Side-chain changes in a minibinder against a SnoaL-like domain

The binder covers a face of β-strands, and the loops bordering it, on a SnoaL-like domain from Suttonella ornithocola. This surface mixes hydrophobic and aromatic side chains with charged ones, and the 72-residue binder lays two helices across it. All structures are computed rather than measured, as is every judgement that a change raises, lowers or preserves binding.

Target sequence: MAENYWRIICSQREEPLRQFFQFNAKIYWRHTGEAFIRVNTNYPGTWQADIERCDVMTNLTITAVRIFNTQKSYHVVSFIHHEKGKIHTLEEYWGEQLPPPNTRPSY

Starting binder sequence: MTEKERELMSLERFIGYLSEQIAYAERKLAEAEGSPDDSPENRERIRWLRNAIEHLRDAREFAKQLYRKAAN

At the start, binder helix 1 meets target R53, M57, T58, I62, A64 and V77, while helix 2 runs over F79, E91, Y93 and the stretch leading to L98. Each variant is made from, and compared with, the best design so far, called the parent sequence. Changes always refer to binder residues.

1. Under E3K+D58E, interaction with the target is predicted to be disfavoured. In helix 1, lysine at position 3 still touches target T58 but loses glutamate's hydrogen bond to it. In helix 2, the longer E58 rests on target Y93 as aspartate did. The lost bond may contribute, and the parent sequence stays.

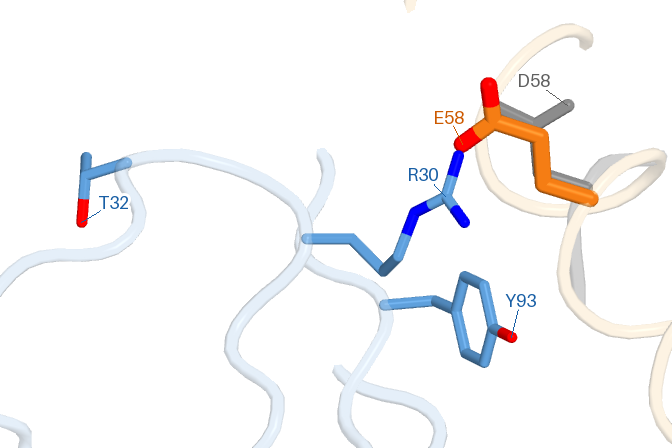
D58E near target R30, T32 and Y93, with the old side chain gray, the new one orange and target residues blue. Dashes in these pictures mark polar contacts in a single prediction; a bond that most other predictions lack is treated as absent in the text.

2. Under F14W+F62K, predicted binding is better. W14 gives up target V77 but keeps R53, I62 and A64, adds T63, and hydrogen-bonds to D55, which phenylalanine cannot do. K62 retains the contacts with target F79, E91 and Y93 and adds a salt bridge to E91. Each plausibly pairs nonpolar packing with a polar partner, though their shares cannot be separated. Both are carried forward.

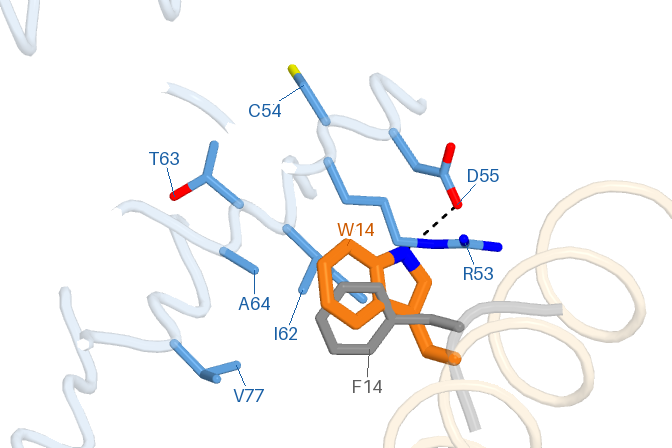
F14W among target R53, D55, I62, T63 and A64.

3. The model says W14L+W48N weakens the interface. L14 reaches only target I62, losing the broad packing and the D55 hydrogen bond. In helix 2, N48 touches target E96 instead of Q97 and L98. Loss of nonpolar surface at both sites is a likely cause, and neither change is kept.

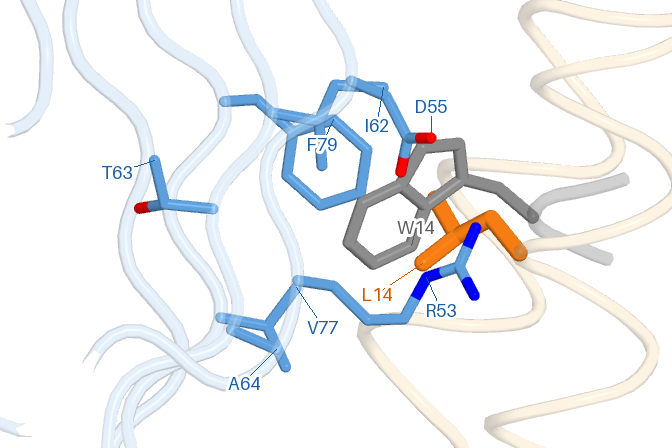
W14L beside target R53, D55, I62, T63 and A64.

4. D58E+L66F is computed to hurt binding severely. E58 stays on target Y93 but lacks the hydrogen bond that D58 makes to H31 in this parent sequence. F66 adds target L60 to F79 and H81, yet distant helix 1 contacts with D55 and T58 disappear, possibly because the larger side chains shift the binder. The variant is dropped.

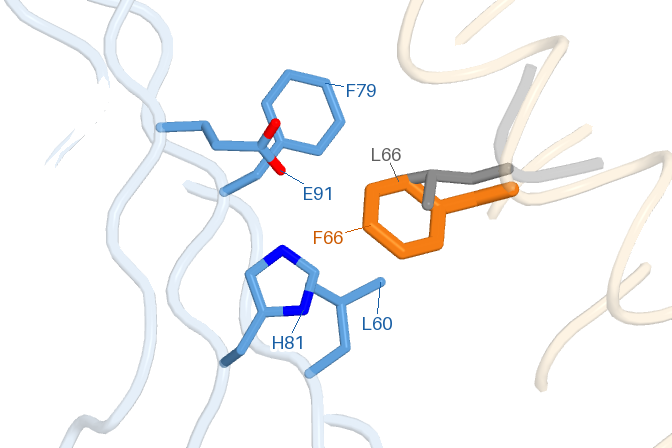
L66F near target L60, F79, H81 and E91.

5. The R47Q+A59I pair seems, in the model, to hurt a great deal. Neutral Q47 loses the salt bridge to target E96. I59 adds target F79 to alanine's contacts with V77 and Y93, while binder N51 and H55 lose hydrogen bonds. Either the missing charge or crowding by the branched isoleucine could be responsible. The parent sequence stands.

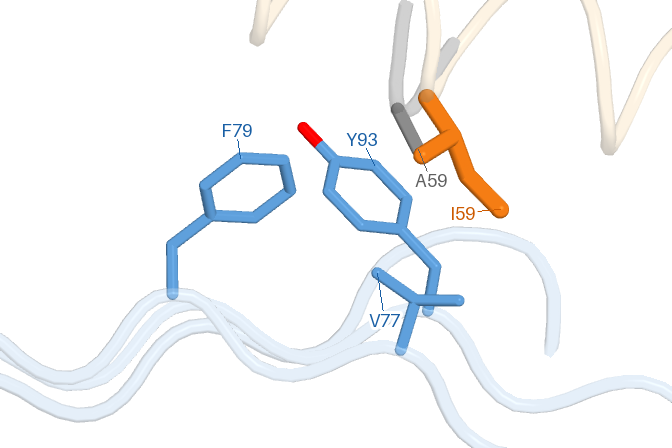
A59I against target V77, F79 and Y93.

6. Under S10L+W48L, the interaction is predicted to be favoured. L10 trades serine's hydrogen bond to target D55 for packing on it, and still contacts M57. L48 keeps target L98 and exchanges Q97 for E96. Leucine may suit the nonpolar M57 and L98 neighbours, although neither change is tested alone. Both join the parent sequence.

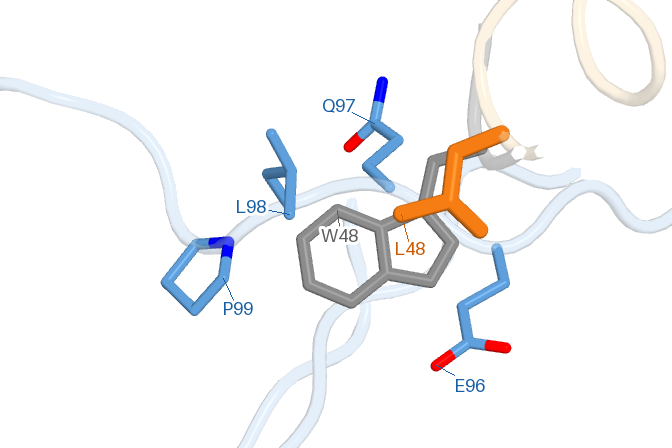
W48L beside target E96, Q97, L98 and P99.

7. Under L18F+P40A, predicted binding is essentially unaffected. L18 only grazes target V77, whereas F18 sits against both V77 and F79. Position 40 makes no lasting target contact with either side chain. The added packing brings no evident benefit, and the variant is not adopted.

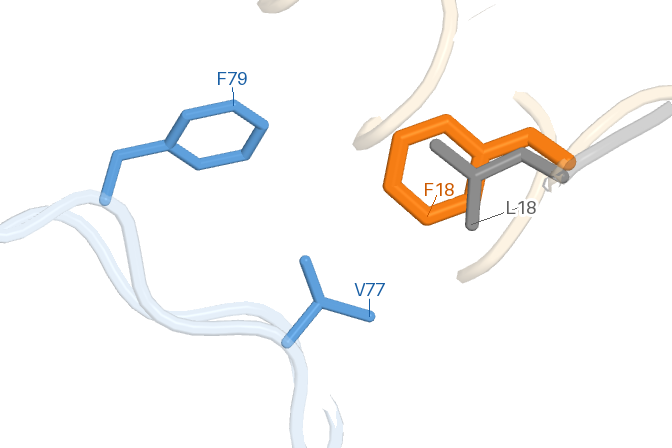
L18F next to target V77 and F79.

8. The model says E3Q+R6Y leaves the interface about as strong. Q3 loses the hydrogen bond to target T58, and Y6 loses arginine's bond to the V56 backbone. Binder E7 gains hydrogen bonds to T58, which may compensate. The parent sequence is retained.

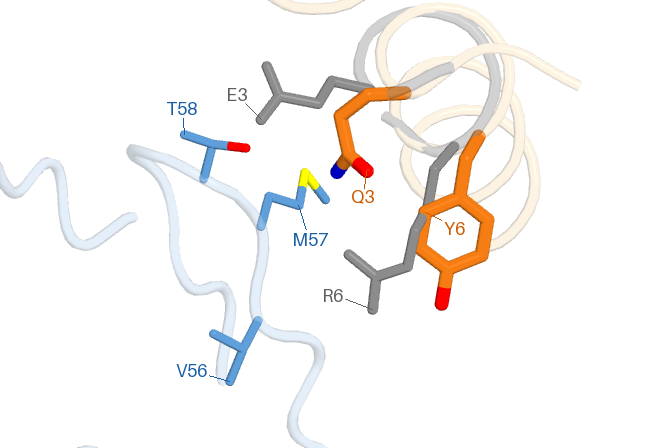
E3Q and R6Y near target V56, M57 and T58.

9. R13G+R45K is computed neither to help nor to hurt appreciably. G13 removes a positive charge close to target R53, and K45 lies against target L98 as arginine did. Any relief of repulsion may be offset by glycine's poor helix propensity. Neither change is kept.

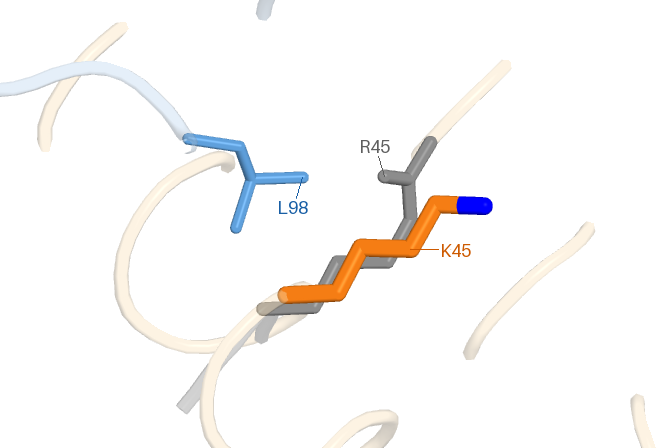
R45K beside target L98.

10. The W14V+Q21F pair seems to hurt predicted binding. V14 touches only target D55 and I62 and cannot form the side-chain hydrogen bond. F21 packs on target Y107, which glutamine scarcely reaches. As with leucine, a smaller residue at position 14 accompanies a decline, suggesting that the indole matters. The parent sequence stays.

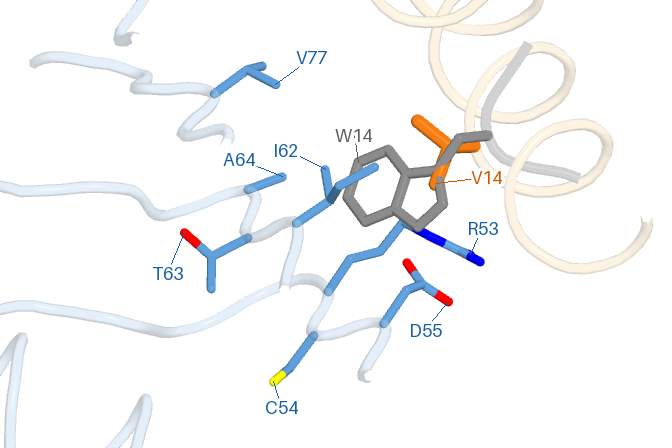
W14V among target R53, D55, I62, T63 and A64.

11. Under Y17M+A59W, the interaction is predicted to be strongly disfavoured. The model finds no reliable placement for the binder, so new contacts cannot be read. In the parent sequence, Y17 lies on target R53 and A64, and A59 on V77 and Y93. Tryptophan may be too large for the space alanine occupies. The variant is discarded.

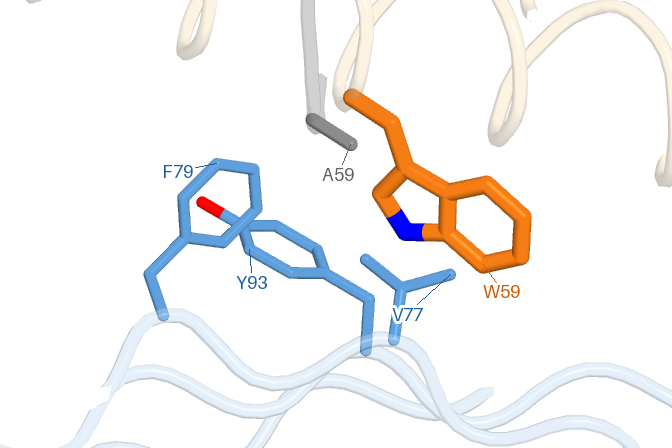
A59W with target V77, F79 and Y93.

12. Under L10V+Y24L, predicted binding is about the same. V10 keeps target D55 and M57, and position 24 has no stable target contact before or after. Binder R13 gains a salt bridge to D55 as W14 loses its packing there, perhaps an even exchange. The parent sequence is unchanged.

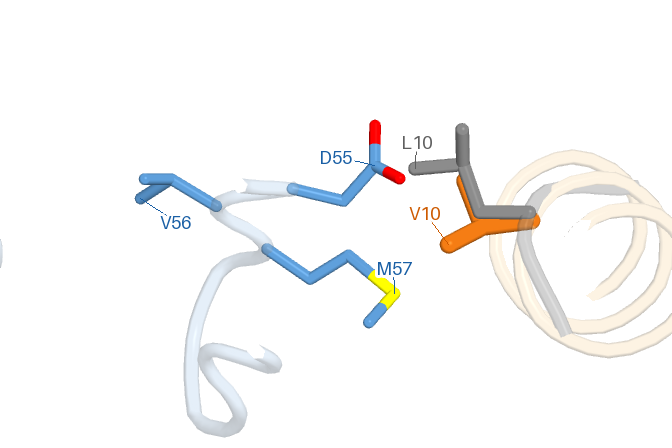
L10V near target D55, V56 and M57.

13. The model says L11K+L18V greatly weakens the interface. L11 lightly touches target L60 and I62, whereas K11 only brushes M57, and V18 loses the marginal contact with V77. These small differences do not explain the size of the decline, though a charge beside a hydrophobic patch could be costly. Neither change is kept.

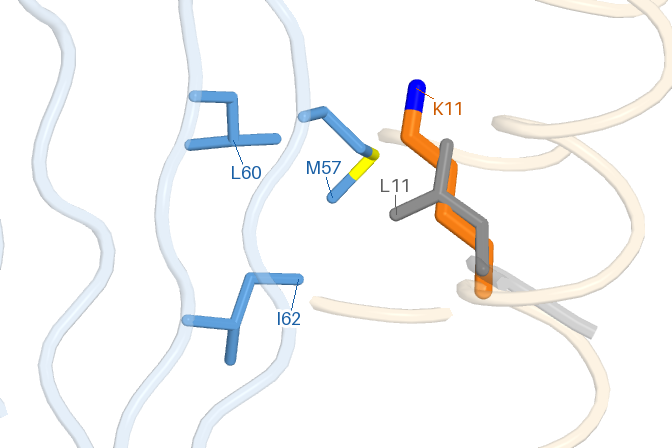
L11K near target M57, L60 and I62.

14. E7D+Y17G is computed to make little difference. D7 stays on target M57 and gains hydrogen bonds to the side chain and backbone of T58. G17 gives up nearly all of tyrosine's contact with target R53 and A64. Either the effects cancel or the ring contributes little, which would point to A59W as the problem in variant 11. The parent sequence stands.

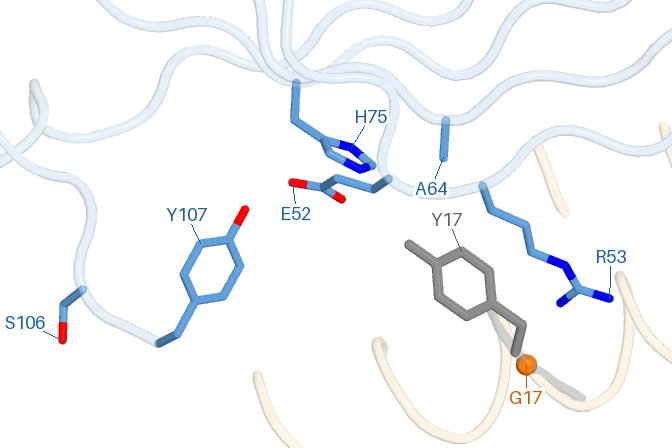
Y17G near target E52, R53, A64 and H75.

15. The L48F+A63E pair seems, by prediction, to hurt badly. F48 contacts target Q97 and L98, as tryptophan does in the starting design. E63 stays against target F79, placing a carboxylate where a methyl group met the aromatic ring. The cost of burying that charge is the more plausible cause, though it is not isolated. The variant is dropped.

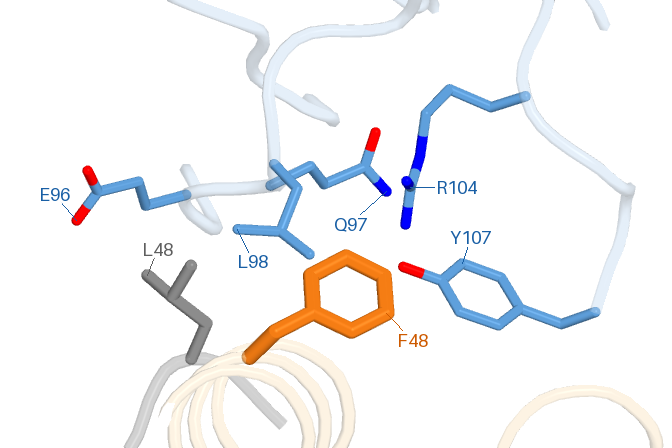
L48F beside target E96, Q97 and L98.

16. Under L11Y+R45V, the interaction is predicted to be disfavoured. Y11 packs more fully on target L60 and I62, but binder E3, R6 and W14 each lose a contact, as though the ring displaces helix 1. The shorter V45 no longer reaches target L98. The parent sequence is retained.

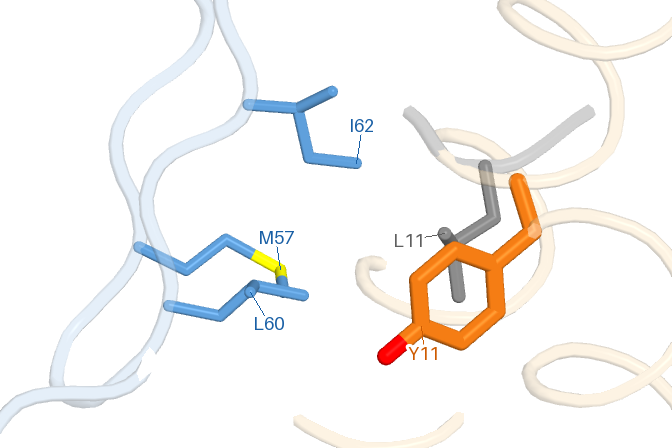
L11Y against target M57, L60 and I62.

17. Under L10V+A59P, predicted binding is largely unaffected. V10 again keeps target D55 and M57. P59 contacts target V77, F79 and Y93, the same set as isoleucine, so its compactness may be why it is tolerated, despite proline's tendency to distort helices. The variant is not adopted.

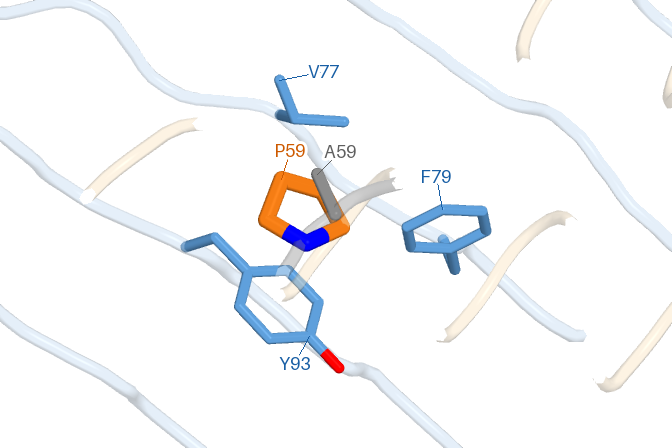
A59P against target V77, F79 and Y93.

The best design overall is variant 6, which carries S10L+F14W+W48L+F62K. It is predicted to bind better than the starting design, with a confidently modelled interface.

Final binder sequence: MTEKERELMLLERWIGYLSEQIAYAERKLAEAEGSPDDSPENRERIRLLRNAIEHLRDAREKAKQLYRKAAN

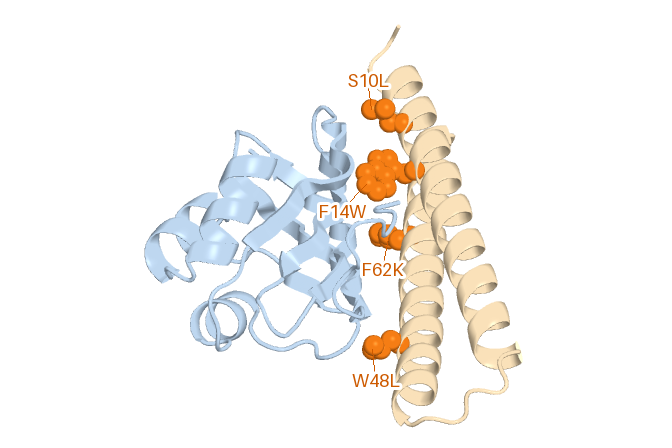
The final complex, with the target pale blue, the binder pale orange and side chains that differ from the start shown as orange spheres.

The predictions favour a binder that covers the hydrophobic strand surface while pairing with the acidic residues beside it, although paired changes make each assignment an inference. On helix 1, they favour tryptophan at position 14, spanning target R53, I62, T63 and A64 and bonding to D55, with leucine or valine at 10 against M57. On helix 2, they favour leucine at 48 against target L98, lysine at 62 paired with E91, and compact residues at 59 and 63 over V77, F79 and Y93. Binder L11, R47, D58 and L66 are best left in place, since every variant altering them fares worse in the model.

The predictions argue against a smaller aliphatic residue at binder position 14, bulk at 59, and charge at 11 or 63. Positions 3, 6, 7, 13, 17, 24 and 40 appear more tolerant. Extra contacts from a larger side chain do not by themselves improve predicted binding to this target.